# Minibinder substitutions against a bacterial oxidoreductase domain

The target is a bacterial pyruvate/ketoisovalerate oxidoreductase catalytic domain-containing protein.

Target sequence: MKKEIIFFGKGGQGLGVMGKILALSAILEGKEVSSSPSYGGEVTGGLSQSEVIVSDEKIDFPTVLEPDILIIFSQMAIPKTKNKIMIFYDPDLIDAGKLSKNHELIPVPATKMAMEISGERSIANMIMLGAVIAKTQMVKPESIIKIIHEELKGKNPELNEKAFMEGFRLR

Starting binder: MIKAITIVIRGQQYTIYSPKGFTEEDIEKILKRVKPIYDKYLKYHGFNEKSENLEKQIEELKKRLLQ

Predicted complex (target, then binder):
């Protein structure tokens, strides 16, 4: 198994947190990992991305040029790909009509669900991550939950775990 | 044994983790695969120093393995 993932969006949308939790979860499972954090994310408010590779085999190319999985939180300047890929998107943020139909388009109502669960948009990233893990099975949900509690200590890890599990149950 | 290395590629930091650790051969494979992209990127942006910077990073990683 090898999965190349890009989390794409704007600062303040938790792209770095999603990438970090995924990378640490894969490391916990003894997998080969390449991780590049989101630049200028929450502070700049500009476009940003986080890259993760999860593999059973050694990684000799650490950069994601052509992702297998793209998770988008912004409509503007979405990375273009040559091959058919899996695209996870939030219908509240992304007009699917502007996405290439050559890809497998997976709507995840993460913002709507975040508001229903807690009244807070901030957990939408964990809901999205849940849907991604359910669909791709690249790591076990138990690994994600453990890392959520370690990395989000003091930031309501119980709510973030609930958010992740609600997203995971969509599949 | 070294299980995590960091390489800067086109101004972006990549951390690569391997639970079995890295050998000199593993690091050479990374250089071989990354250098063509580095060279192409620098040609478009006029930054020759970044290709040499990648080779310096790889040389330093190899020295760490011999320690």

All structures and outcomes here are computed predictions, not measurements.

## The binder's loop, strands and first helix

Round 1. Is changing serine 18 to aspartate predicted to enhance binding?

Result: No, predicted binding falls, and the starting design remains the running best. The binder's loop residue Ser18 hydrogen-bonds to target Glu32. Aspartate gains a salt bridge to target Lys58 but puts a negative charge beside Glu32, and that repulsion probably outweighs the gain.

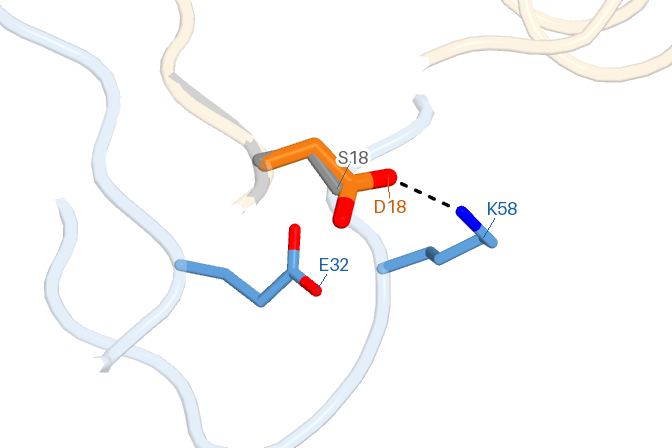
Serine 18 to aspartate beside target Glu32 and Lys58, with the old side chain gray, the new one orange and target residues blue. The close-ups each come from a single predicted structure, whose polar contacts are dashed; the text goes by what most predictions agree on, which may be fewer bonds.

Round 2. How would you categorise isoleucine 9 to lysine together with lysine 29 to arginine?

Result: Strongly affinity-reducing in the prediction, so neither is kept. In the binder's first strand, Ile9 rests against target Pro62, whereas lysine finds no steady partner. Binder Tyr14 also loses target Glu51. Arg29, in the first helix, gains a salt bridge to target Asp60. Losing a nonpolar contact is a plausible cause, though the pair's effects cannot be separated.

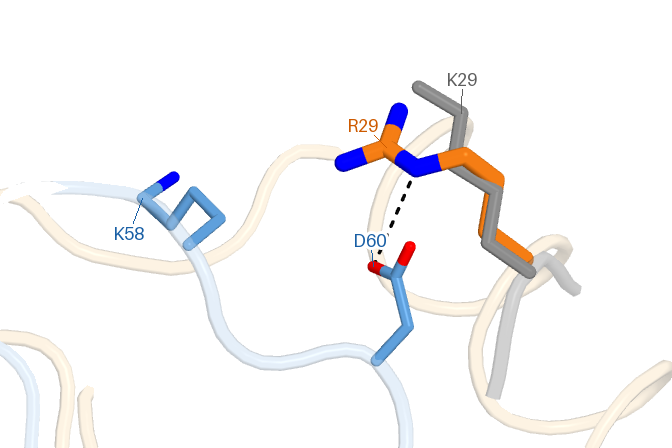
Lysine 29 to arginine, with target Lys58 and Asp60.

Round 3. With tyrosine 17 to phenylalanine and arginine 33 to serine, is predicted binding worse than for the running best?

Result: No, they are comparable, and the running best stands. In the binder's second strand, Phe17 keeps tyrosine's contact with target Ile27 and its backbone pairing with target Val33, and now packs against Val33 too. In the helix, Ser33 trades arginine's salt bridge with target Asp60 for a hydrogen bond to that residue's backbone, while still touching target Phe61. The salt bridge appears dispensable in this combination.

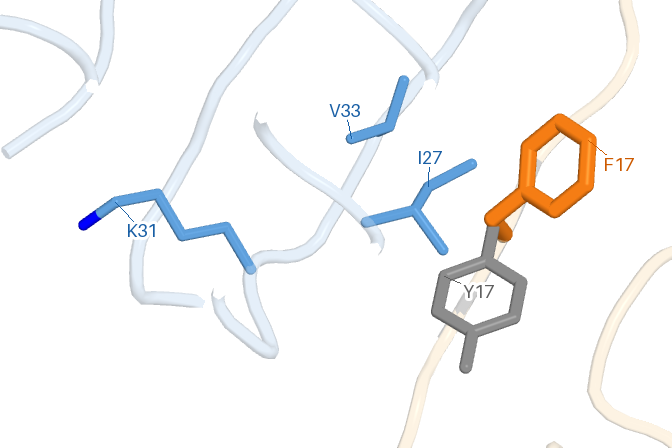
Tyrosine 17 to phenylalanine, with target Ile27, Lys31 and Val33.

Round 4. What is the verdict on isoleucine 30 to threonine?

Result: Neutral for predicted binding, and not adopted. Both side chains lie against target Asp60 from the binder's first helix, and neighbouring Lys29 now forms a salt bridge with that aspartate. A smaller, more polar residue seems acceptable beside this charged partner.

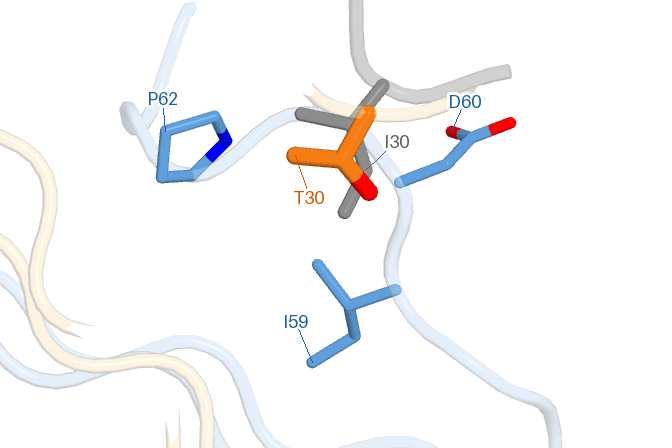
Isoleucine 30 to threonine, with target Ile59, Asp60 and Pro62.

## Around the binder's second strand

Round 5. Is serine 18 to isoleucine expected to impair binding?

Result: Yes, severely, according to the model, so serine stays. The variant cannot be placed on the target with confidence, leaving its contacts unknown. Isoleucine is bulkier and cannot reproduce serine's hydrogen bond to target Glu32, which may explain the drop.

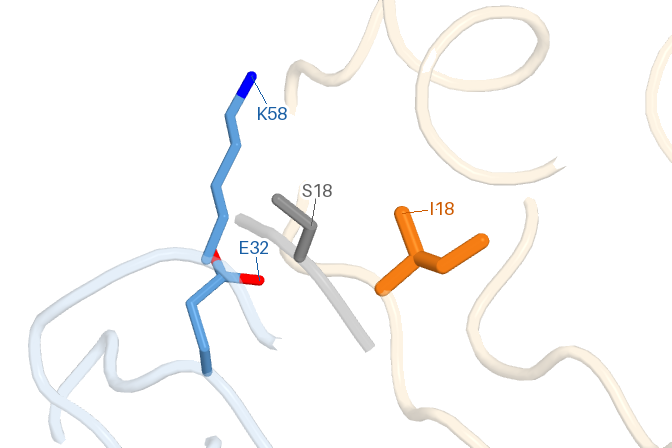
Serine 18 to isoleucine, with target Glu32 and Lys58.

Round 6. Does combining isoleucine 16 to valine with aspartate 26 to methionine enhance predicted binding?

Result: No, predicted binding weakens, and both are dropped. Binder Val16 preserves the strand's contact with target Pro62 and adds target Ile59. In the helix, Met26 still touches target Lys58 but cannot form aspartate's salt bridge. That lost charge pair is a reasonable suspect, although neither substitution is tested alone.

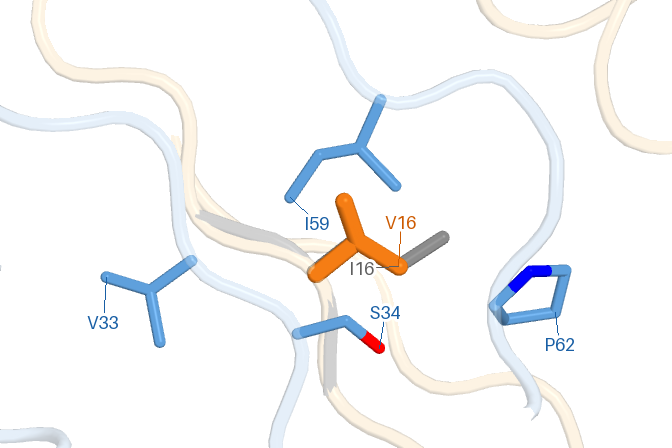
Isoleucine 16 to valine, with target Val33, Ser34, Ile59 and Pro62.

Round 7. Is tyrosine 17 to phenylalanine on its own predicted to raise, lower or preserve affinity?

Result: It lowers predicted affinity and is not kept. Binder Phe17 again touches target Ile27 and Val33 and retains the backbone pairing, so the contacts do not show why removing the hydroxyl matters. Comparison with round 3 suggests that arginine 33 to serine offset the cost there.

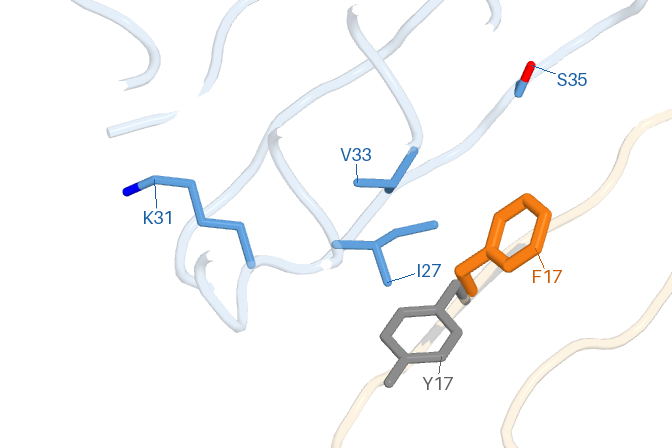
Tyrosine 17 to phenylalanine, with target Ile27, Lys31, Val33 and Ser35.

Round 8. Is the glutamine 12 to arginine variant predicted to bind worse than the running best?

Result: No, it is predicted to bind better and becomes the running best. In the binder's second strand, Gln12 touches and hydrogen-bonds to target Ser36. Arginine instead lies against target Tyr39. Its greater reach and flat, positive tip suit an aromatic neighbour, which may account for the gain.

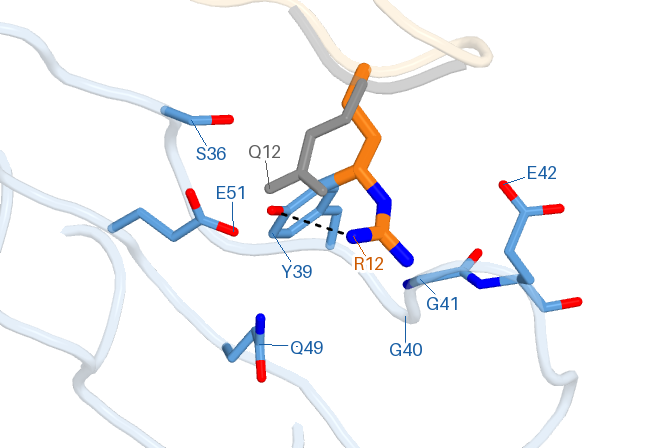
Glutamine 12 to arginine, with target residues including Ser36, Tyr39, Gln49 and Glu51.

Round 9. What is the verdict on arginine 10 to serine plus threonine 15 to glutamate?

Result: Neutral in the prediction, so the Arg12 design carries on without them. Binder loop position 10 has no lasting target contact with either residue. Strand position 15 pairs with target Ser35 through the backbone, which glutamate does just as threonine does. That probably explains the tolerance.

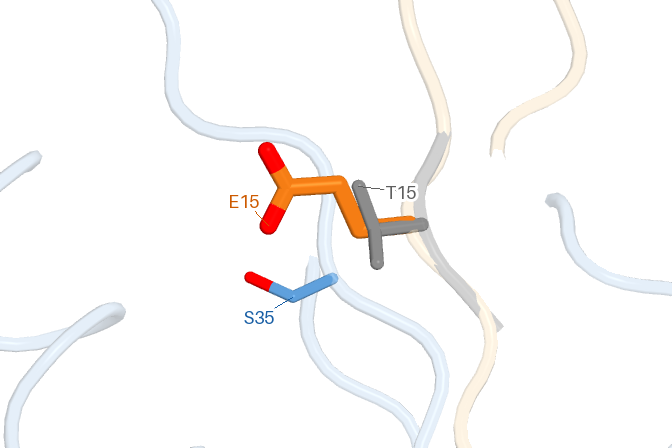
Threonine 15 to glutamate, with target Ser35.

## The binder's helices and loops

Round 10. Does tyrosine 38 to phenylalanine impair predicted binding?

Result: Yes, predicted binding suffers, and tyrosine is retained. Neither side chain at this position in the binder's first helix makes steady contact with the target, so the interface offers no explanation. The hydroxyl might support the binder's own fold.

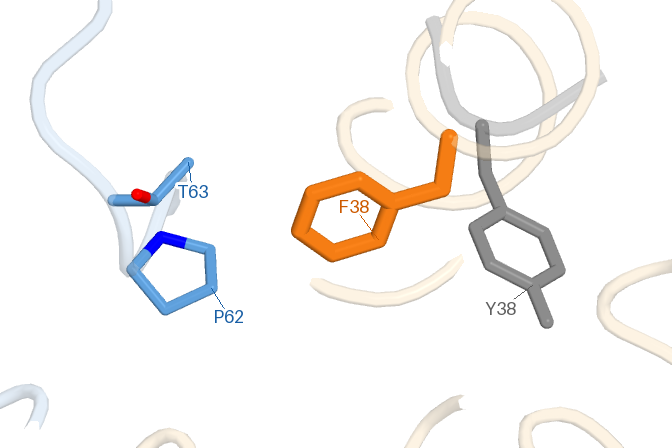
Tyrosine 38 to phenylalanine, with target Pro62 and Thr63.

Round 11. Is serine 18 to threonine, together with tyrosine 38 to phenylalanine, expected to enhance binding?

Result: No, expected binding falls, and the running best is unchanged. Binder Thr18 keeps the hydrogen bond to target Glu32, but nearby Gly21 loses its backbone hydrogen bond to target Lys58. Phe38 again has no steady partner. Because it is unfavourable alone, the decline cannot be pinned on threonine.

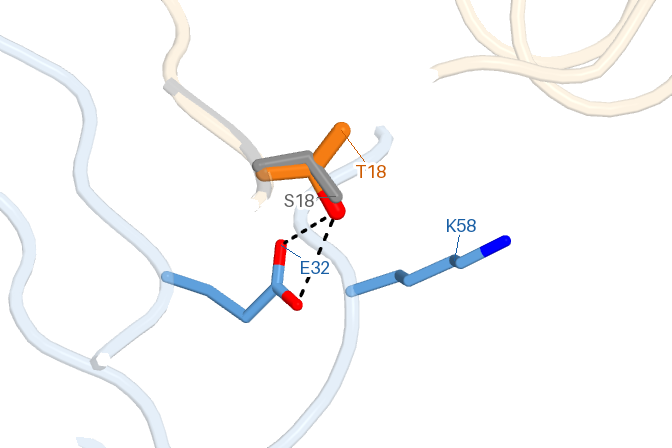
Serine 18 to threonine, with target Glu32 and Lys58.

Round 12. How would you categorise serine 51 to isoleucine with glutamate 55 to aspartate?

Result: Affinity-reducing in the model, so both are discarded. These binder positions, in a loop and the second helix, have no steady target contact before or after. Binder Ile16 and Ser18 pick up contacts with target Ile59 and Lys58 respectively, which does not explain a loss. Aspartate generally suits helices less than glutamate does, so an effect on the fold is possible.

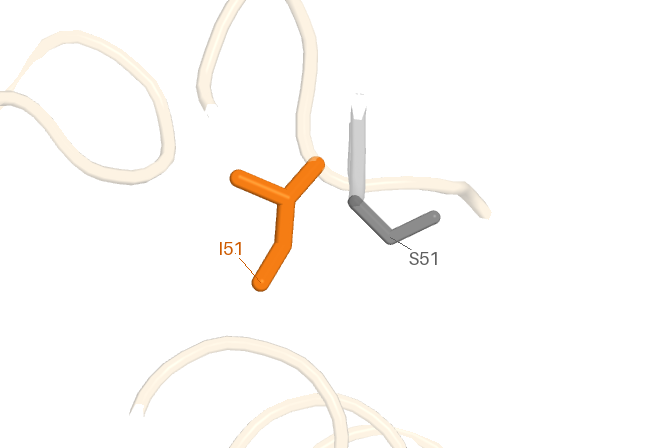
Serine 51 to isoleucine, with the old binder overlaid on the new pose and no target residue near enough to draw.

## The paired strand and its surroundings

Round 13. With tyrosine 17 to lysine and proline 19 to aspartate, is predicted binding worse than for the running best?

Result: Yes, predicted binding is far worse, and neither is kept. Binder Lys17 still touches target Ile27 and pairs with Val33, but brings a charge to a nonpolar spot. Binder Pro19 rests on target Gly30, Lys31 and Glu32. Aspartate packs only on Gly30, though its backbone hydrogen-bonds to Glu32. Losing either the aromatic ring or proline's rigid fit could be responsible.

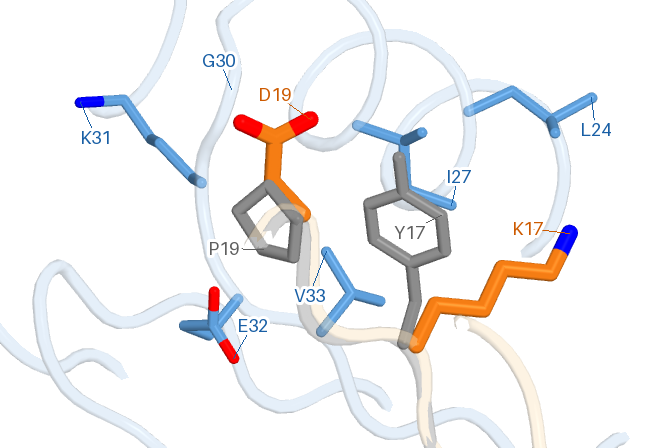
Tyrosine 17 to lysine and proline 19 to aspartate, with target residues including Ile27, Gly30, Lys31, Glu32 and Val33.

Round 14. What is the verdict on tyrosine 17 to tryptophan?

Result: Neutral for predicted binding, so tyrosine stays. Binder Trp17 maintains both the contact with target Ile27 and the backbone pairing with Val33. Tyrosine and tryptophan each combine an aromatic surface with a polar group, perhaps explaining why they fare better than phenylalanine alone.

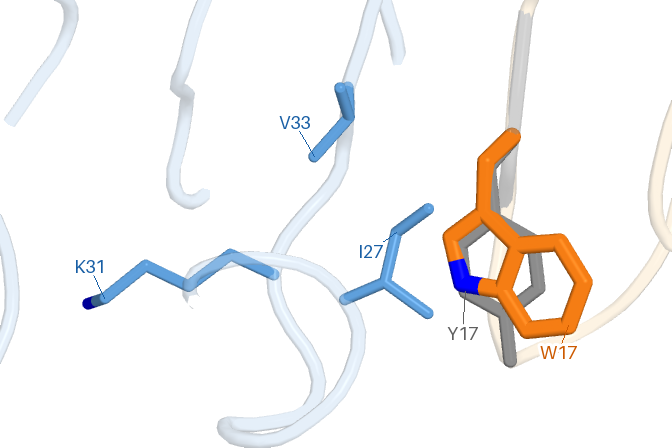
Tyrosine 17 to tryptophan, with target Ile27, Lys31 and Val33.

Round 15. Is isoleucine 16 to histidine with isoleucine 30 to tyrosine expected to impair binding?

Result: Yes, the predicted loss is large, and both are dropped. Binder His16 leaves target Pro62 to touch Ile59 and hydrogen-bond to Glu32, while binder Tyr30 stays against target Asp60. The binder's helix loses packing between its Asp26, Arg33 and Val34 and target Lys58, Phe61 and Pro62 respectively. Together, the bulkier rings may disturb how the helix sits.

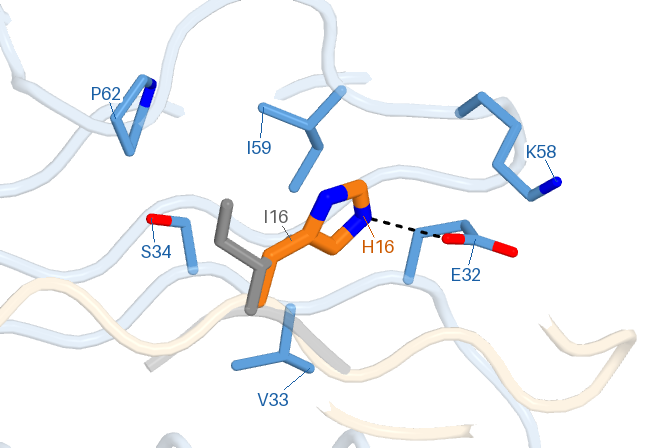
Isoleucine 16 to histidine, with target residues including Glu32, Ile59 and Pro62.

Round 16. Does glutamine 13 to proline together with valine 34 to isoleucine enhance predicted binding?

Result: Yes, predicted binding improves, and both enter the running best. Binder Pro13 keeps the backbone hydrogen bond to target Ser36, and Ile34 keeps the helix against target Phe61 and Pro62. Binder Arg12 gains a hydrogen bond to the Ser36 backbone, and binder Ile30 now reaches Pro62. Proline may stiffen the strand and isoleucine may fill space better, but their contributions cannot be separated.

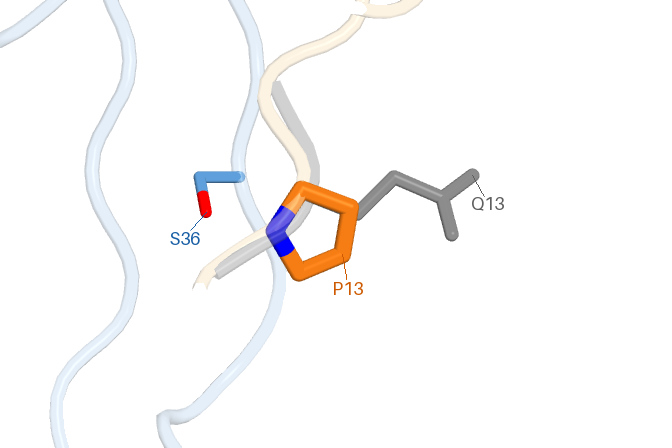
Glutamine 13 to proline, with target Ser36.

Round 17. Is phenylalanine 22 to leucine predicted to raise, lower or preserve affinity?

Result: It sharply lowers predicted affinity and is not kept. The binder's loop residue Phe22 only grazes target Lys58, and leucine has no steady contact. Farther away, binder Ile9 loses target Thr63 and binder Tyr14 loses target Glu51. The ring may therefore brace the binder, holding other residues in place.

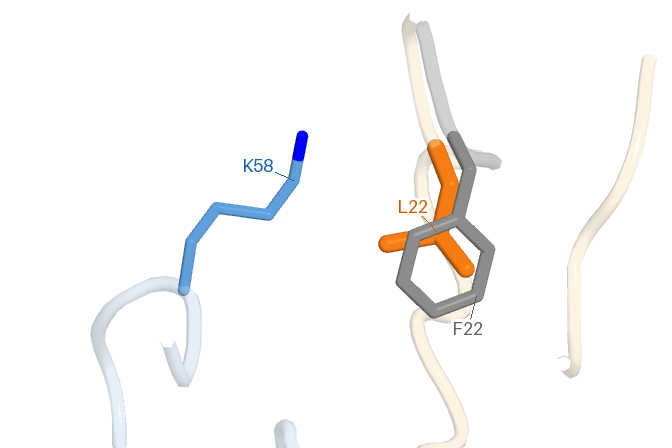
Phenylalanine 22 to leucine, with target Lys58.

## What this target wants from a binder

The best design overall comes from round 16 and carries glutamine 12 to arginine, glutamine 13 to proline and valine 34 to isoleucine. Its interface is confidently predicted, and it is expected to bind better than the start.

Final binder: MIKAITIVIRGRPYTIYSPKGFTEEDIEKILKRIKPIYDKYLKYHGFNEKSENLEKQIEELKKRLLQ

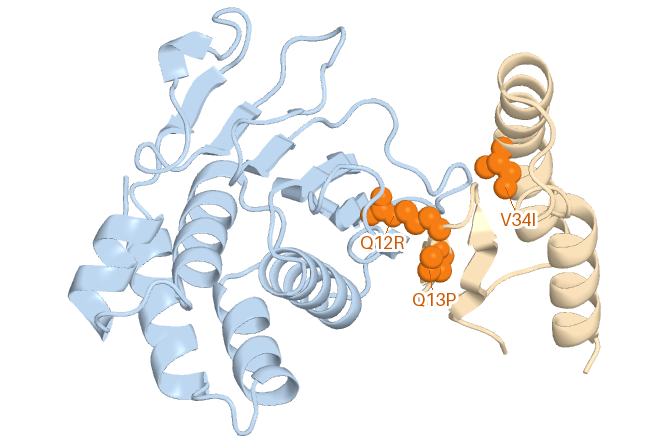
The final complex, with the target pale blue, the binder pale orange and side chains that differ from the start shown as orange spheres.

The predictions favour a binder strand whose backbone, at positions 13, 15 and 17, hydrogen-bonds to target Ser36, Ser35 and Val33. Proline fits at 13, and 17 does best with tyrosine or tryptophan against target Ile27. Position 12 favours arginine, which in the final model hydrogen-bonds to target Ser36 and Gln49 and forms a salt bridge with Glu51. Binder Tyr14 also hydrogen-bonds to Glu51.

Around target Phe61, Pro62 and Thr63, the favoured design places isoleucines at 9, 16, 30, 34 and 37, although 30 tolerates threonine. It also keeps a small, uncharged Ser18 beside target Glu32, Pro19 against the adjoining target loop, and Asp26 paired with target Lys58.

The predictions argue against an acidic or bulky nonpolar residue at 18 and, less certainly because they come from paired substitutions, against lysine at 9 or 17, aspartate at 19, and rings at 16 and 30. They also favour keeping binder Phe22 and Tyr38, which appear to matter despite having little contact with the target.